User: My target is a DUF1659 domain-containing protein from Lactobacillaceae: MAVQTVFNSSKLRIDYMKEGSEKLKSLTLTNLDKNATNEQIGQIVDSVKPLINGTIAAFYLTKVERGIDDAD

The starting design is an antibody Fv: VH: EVQLVQSGAEVKKPGESLKISCKGSGYTFTKDPIGWVRQMPGKGLEWMGMIIPLIGYSYYSEKFKVQVTISADKSISTAYLQWSSLKASDTAMYYCARQNTPLGYALDYWGQGTLVTVSS VL: DIVMTQTPLSLSVTPGQPASISCRSSQSLVSVDGKNLLHWYLQKPGQSPQLLIYEASKRFSGVPDRFSGSGSGTDFTLKISRVEAEDVGVYYCMQSVDLPLTFGQGTKVEIK

Computed backbone of the complex, before any changes:
Amino acid sequence: MAVQTVFNSSKLRIDYMKEGSEKLKSLTLTNLDKNATNEQIGQIVDSVKPLINGTIAAFYLTKVERGIDDAD
Amino acid sequence: EVQLVQSGAEVKKPGESLKISCKGSGYTFTKDPIGWVRQMPGKGLEWMGMIIPLIGYSYYSEKFKVQVTISADKSISTAYLQWSSLKASDTAMYYCARQNTPLGYALDYWGQGTLVTVSS
Amino acid sequence: DIVMTQTPLSLSVTPGQPASISCRSSQSLVSVDGKNLLHWYLQKPGQSPQLLIYEASKRFSGVPDRFSGSGSGTDFTLKISRVEAEDVGVYYCMQSVDLPLTFGQGTKVEIK
């Protein structure tokens, strides 16, 4: 089997604590471009800061690829 | 140089659908959210929600959450506001505005507005 | 939701005289970055709103220096040092620290 992978999906999860709370919450944003740059990721995080209204504890980029048989 | 140009005025009947547009130019459309603001006749400004055009993420004020759909087509630098079934109470001026993240999310450039009139 | 309260709701001013508009929020508008996320807009008769002041005190491009903003936390003021005929319209404050974005009720400024 000649294994190759193709892009399937990419998502950004932001873990945060809302102002005045110690409870950890998560915001997950899907539909990231496979070629999303760190600058673009920063722009997305900046765009949702009013939704977060708090301290970002961490954020995670998850990229999923689907395996295919490249013998086709 | 930054411009947001909205689609023209609409006269509709209750129950009809409508999709109005907001086309951005003079800047990188995907860098900032587009917000939608309603102004009912003789009333103040109400923020309805926004879209992040880069990823198609929409956020709605609770009041408008099931009333409208906010979308965008980043390939043509255009945001949309749409209703599946208009009500007479939807009669208002609707503005789009750029939520400029470097300026603390201030609405720095506004479209000219789209007047929507819904009457029998 | 953060409630924004403007006072006065209406203001009649002699040309050349100062004007002052207050905006008070139900919660602090200080972001985690220490910025006051409070903005001022003017809607002239028959026009779209236009940005005047962002982040409480910063003048937007092209805005005359007779407009100034001040305040922090929950209490903010817009001042017009010398009101001109072109300054008539409705002034709105808006917060952007938390979604949904919310406006004050507006302050109508007229020439006496």

How does it sit on the target?

Expert: All structures and outcomes here are computed predictions, untested by experiment. Numbering runs sequentially along each chain; H: and L: mark the binder's heavy and light chains, and target residues have no prefix.

In CDR-H2, H:L54, H:I55, H:Y57 and H:Y59 cover a largely hydrophobic patch formed by L29, L32, Q40, I44 and L51. H:P33 and H:I52 rest against helical S47, while H:Y105 hydrogen-bonds to the D46 backbone. On the light chain, L:V32 meets G54, L:D98 forms a salt bridge with K18, and L:L99 bonds backbone to backbone with P50.

User: Is the target predicted to be bound less tightly after H:Y59N?

Expert: No, more tightly. The tyrosine lies against L51, whereas asparagine only grazes it, so the contacts don't explain the gain. This mutant becomes the best design so far.

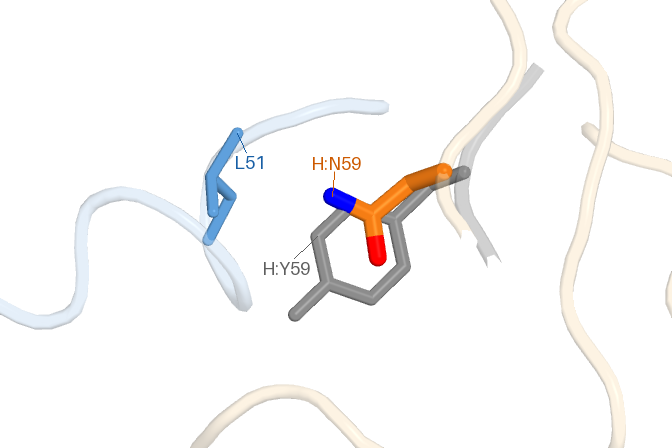
H:Y59N beside L51, with the old side chain gray, the new one orange and target residues blue. The close-ups each come from a single predicted structure, whose polar contacts are dashed; the text goes by what most predictions agree on, which may be fewer bonds.

User: If we add H:K31N, should we expect the binder to improve?

Expert: No, expect a steep decline. The lysine, in CDR-H1, leans on helical Q43, and with asparagine the binder cannot be placed reliably. That leaves the cause uncertain, and lysine stays.

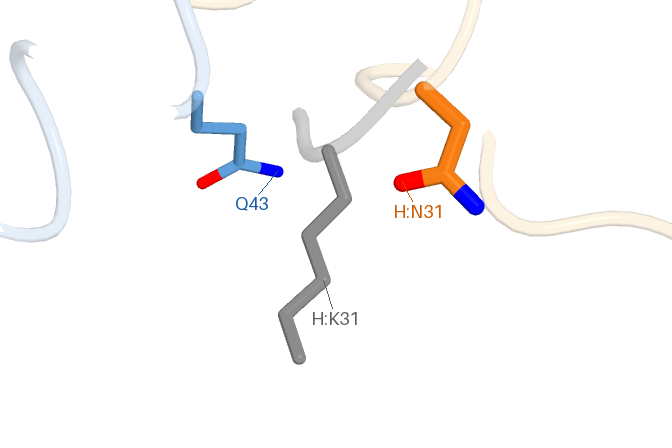
H:K31N beside target Q43.

User: Is predicted binding lower or higher after H:P33G?

Expert: Much lower. This CDR-H1 proline sits against S47, and the glycine mutant has no dependable binding arrangement. Glycine removes the ring and probably loosens the loop as well.

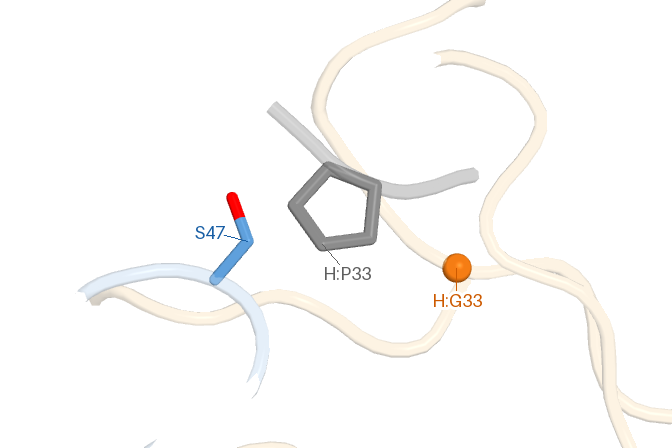
H:P33G beside target S47.

User: Which label fits the prediction for L:L99V: beneficial, detrimental or neutral?

Expert: Neutral. Like leucine, valine at this CDR-L3 position touches P50 and L51 and makes the backbone bond to P50. Elsewhere, H:N59 meets L51, L:D33 pairs with K49 and L:D98 hydrogen-bonds to N53, but these bring no clear benefit, so the edit is not kept.

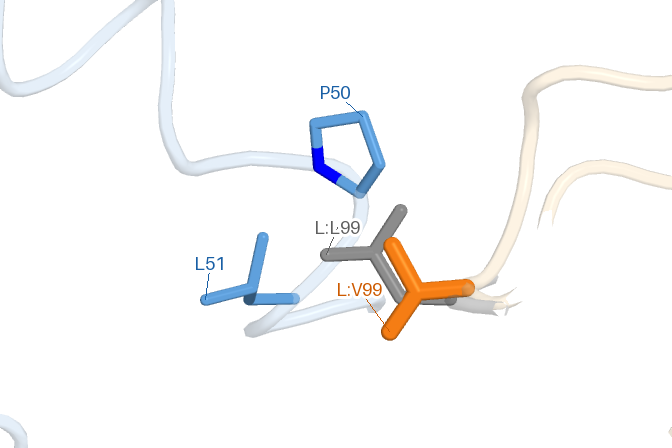
L:L99V with target P50 and L51.

User: Should we expect a looser hold on the target after L:V97Y?

Expert: Yes, far looser. The CDR-L3 valine only brushes P50 and N53, yet with tyrosine no convincing complex emerges. The ring may be too bulky for this part of the loop.

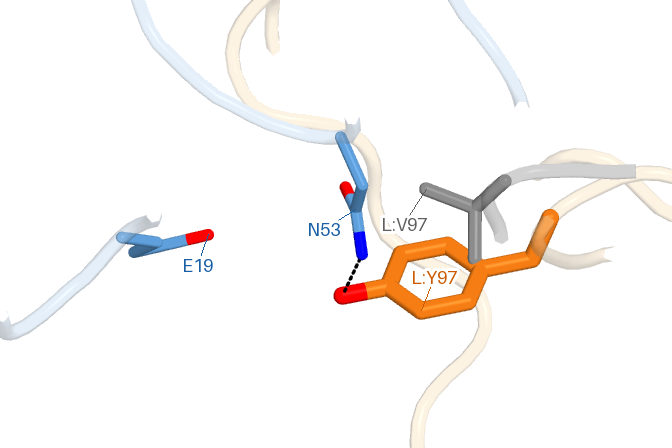
L:V97Y with target E19 and N53.

User: Would L:L99A be expected to improve the binder?

Expert: Yes, improvement is expected. Alanine stops packing against P50 but keeps the backbone bond and the L51 contact, while H:M50 and H:N59 now settle against L51 too. A smaller side chain may let the heavy chain close around that leucine. The edit joins H:Y59N in the best design so far.

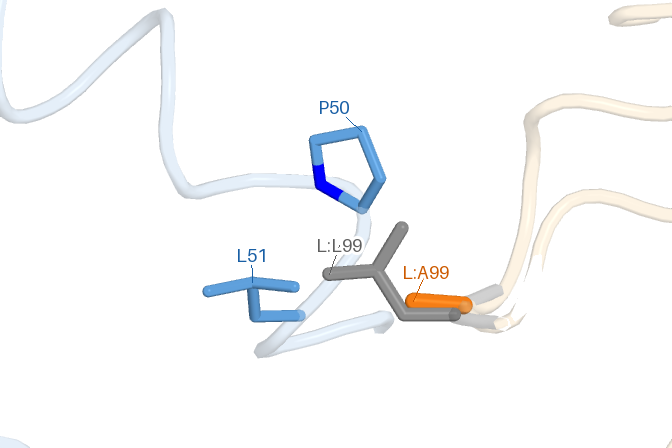
L:L99A with target P50 and L51.

User: Is modelled binding lower or higher after H:I52S?

Expert: Far lower. Isoleucine in CDR-H2 presses on S47, and with serine the binder's position becomes uncertain. A small polar group probably cannot replace that nonpolar bulk against the helix.

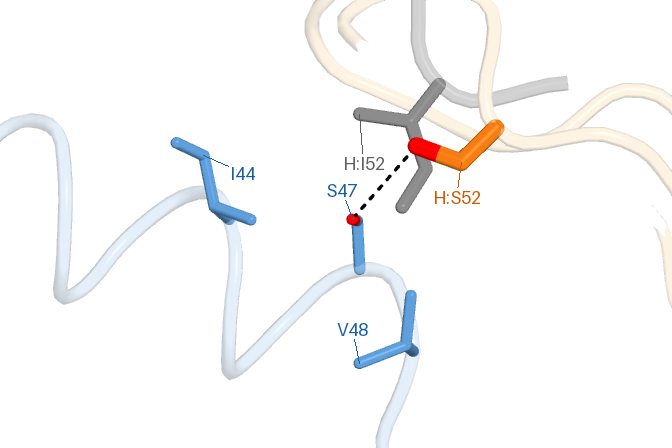
H:I52S with target I44, S47 and V48.

User: Choose one predicted label for L:D98G: beneficial, detrimental or neutral.

Expert: Detrimental. The CDR-L3 aspartate pairs with positively charged K18 and rests on N53. Glycine merely skims P50 and N53, and the lost salt bridge is the likely cost.

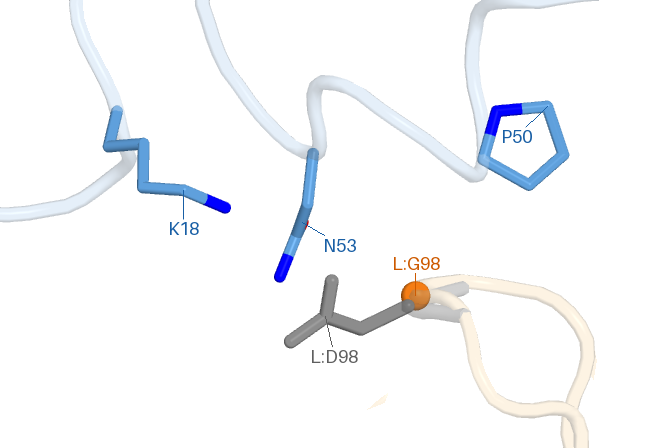
L:D98G with target K18, P50 and N53.

User: Is the target predicted to be held less tightly after L:D98Y?

Expert: Yes, less tightly. Tyrosine preserves the N53 contact but has no charge to offer K18, and L:V32 loses its contact with G54. Bulk seems a poor substitute for charge.

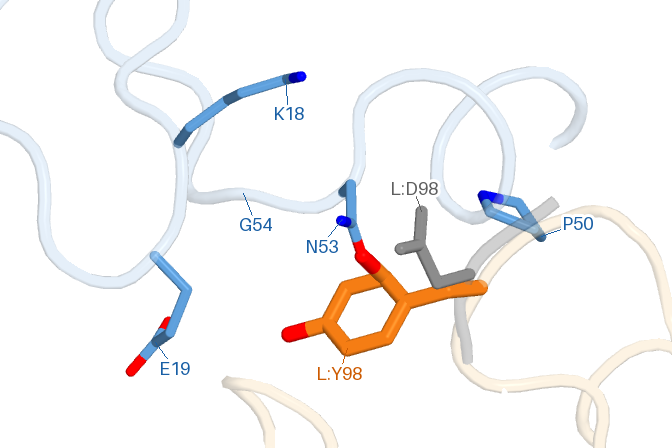
L:D98Y with target K18, E19, P50, N53 and G54.

User: If we introduce L:S96M, should we expect an improvement?

Expert: No, expect a decline. Serine and methionine both make only glancing contact with P50, and the mutant even gains a salt bridge from L:D33 to K49. The contacts don't account for the loss, though the longer side chain might strain CDR-L3.

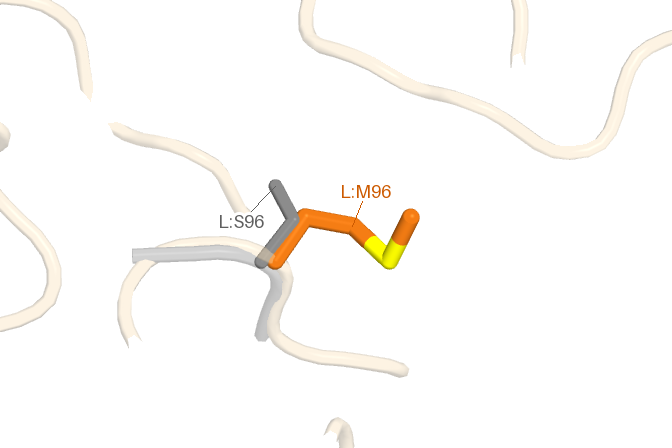
L:S96M, with no target residue near enough to draw.

User: Does predicted binding go down or up with L:D98A?

Expert: Down. Alanine still touches N53, but the K18 salt bridge is gone. Glycine, tyrosine and alanine all share that loss, which suggests the negative charge is what matters. Aspartate stays.

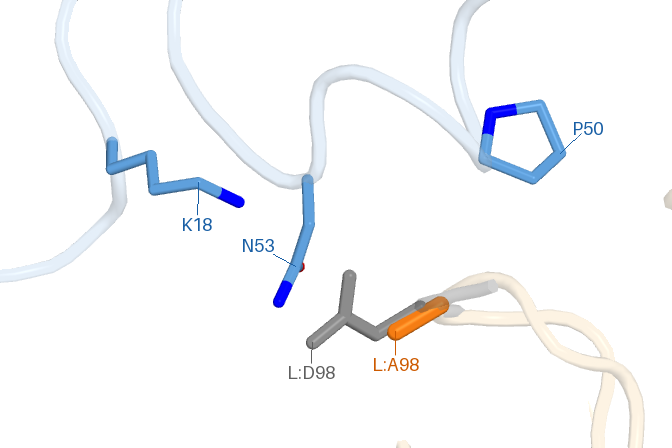
L:D98A with target K18, P50 and N53.

User: Is H:Y105Q predicted to be beneficial, detrimental or neutral?

Expert: Beneficial. The CDR-H3 tyrosine lies against D46 and P50 and bonds to the D46 backbone. Glutamine gives up the D46 packing, keeps the rest and also hydrogen-bonds to the S47 backbone. Its flexible amide may suit the helix's polar backbone better.

Elsewhere, H:T101 meets S47, L:D33 pairs with K49 and L:A99 packs against P50, while H:M50 leaves L51. The best design so far now includes this edit.

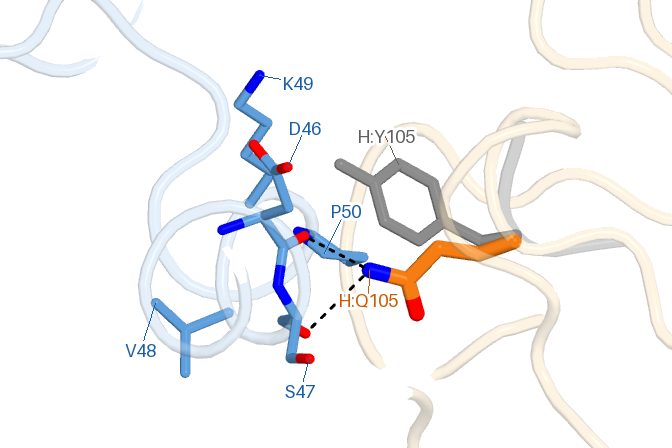
H:Y105Q with target D46, S47, V48, K49 and P50.

User: Should we expect weaker binding after H:L103K?

Expert: No, predicted binding is about equally tight. Neither leucine nor lysine at this CDR-H3 position engages the target consistently, which probably explains the tolerance. Leucine stays.

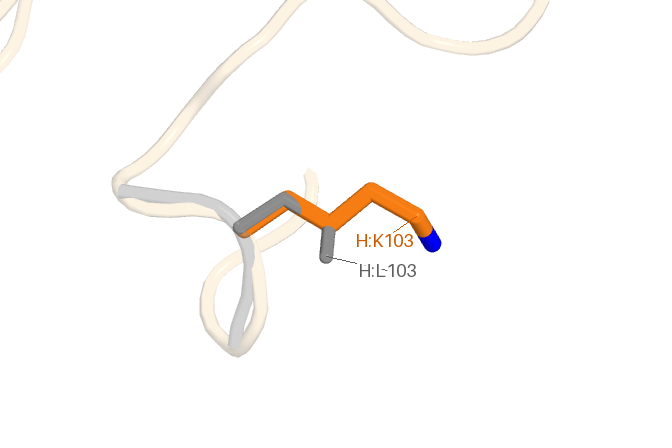
H:L103K, with no target residue near enough to draw.

User: Would you expect L:V97N to improve the binder?

Expert: No, expect no meaningful change. Valine lightly brushes K49, P50 and N53, and asparagine just P50 and N53. Given the tyrosine mutant, size may matter more here than polarity. Valine is retained.

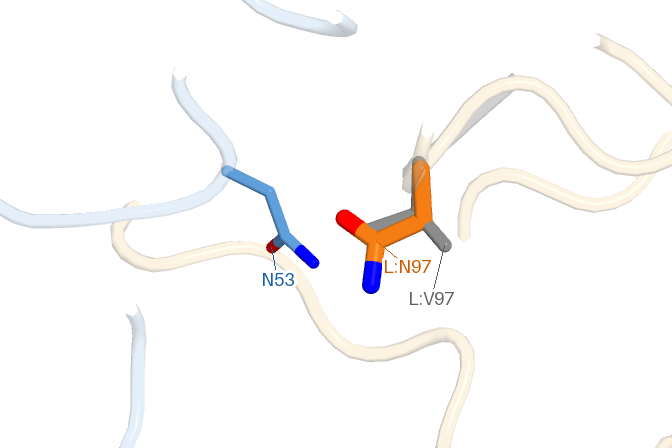
L:V97N beside target N53.

User: Is predicted binding lower or higher when H:K31N is made on the best design so far?

Expert: Neither; it is essentially the same. Lysine's packing against Q43 gives way to a hydrogen bond with that residue. The same edit is very costly before L:L99A and H:Y105Q are present, so the remodelled interface may absorb it better. It is not carried forward.

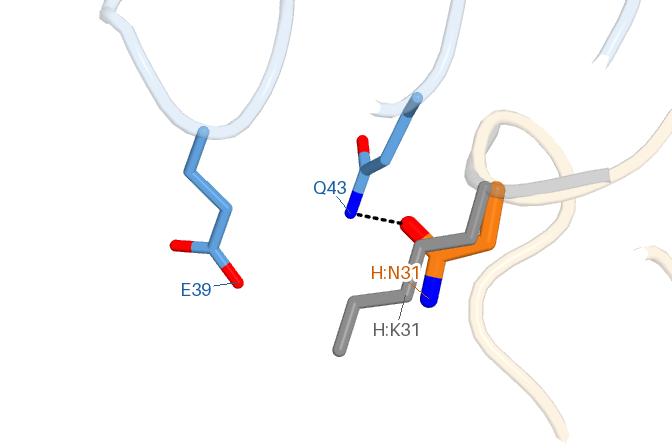
H:K31N with target E39 and Q43.

User: How would you label the prediction for L:A99Y: beneficial, detrimental or neutral?

Expert: Strongly detrimental. Tyrosine keeps alanine's contacts with P50 and L51 and adds a hydrogen bond to the S47 backbone, but L:D98 no longer packs against N53. With valine matching leucine and alanine preferred, crowding is a plausible cause. Alanine stays.

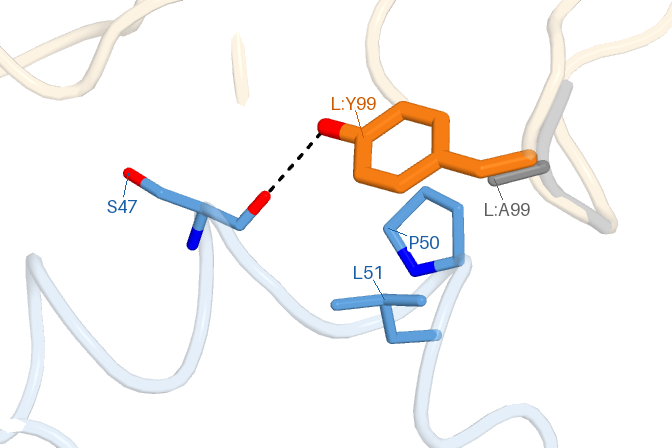
L:A99Y with target S47, P50 and L51.

User: Which design comes out best overall?

Expert: The one carrying H:Y59N, L:L99A and H:Y105Q. It is predicted to bind far better than the start, with a confidently modelled interface.

Its sequence is: VH: EVQLVQSGAEVKKPGESLKISCKGSGYTFTKDPIGWVRQMPGKGLEWMGMIIPLIGYSNYSEKFKVQVTISADKSISTAYLQWSSLKASDTAMYYCARQNTPLGQALDYWGQGTLVTVSS VL: DIVMTQTPLSLSVTPGQPASISCRSSQSLVSVDGKNLLHWYLQKPGQSPQLLIYEASKRFSGVPDRFSGSGSGTDFTLKISRVEAEDVGVYYCMQSVDAPLTFGQGTKVEIK

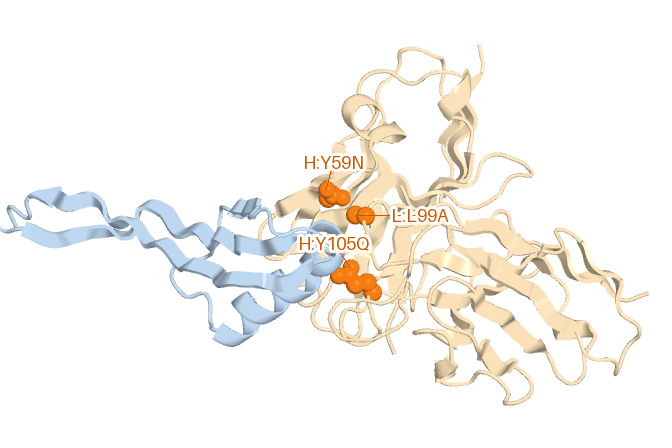
The whole final complex, with the target pale blue, the binder pale orange and side chains that differ from the start as orange spheres.

User: What does this target want from a binder?

Expert: The predictions favor a close fit along the helical surface from Q40 to L51. That means rigid H:P33 and hydrophobic H:I52 against S47, a glutamine at H:105 to bond with the backbone, and compact H:N59 and L:A99 around L51. H:L54, H:I55 and H:Y57 cover the hydrophobic patch, though no mutant tests them.

They also favor a negative charge at L:98 facing K18. L:D33 pairs with K49 too, but that bridge appears in better, unchanged and worse mutants, so an added contact alone promises little. Avoid tyrosine at L:97 or L:99, methionine at L:96, neutralizing L:D98, and stripping away the packing on S47. Treat H:K31 cautiously, since its tolerance for asparagine depends on the rest of the design.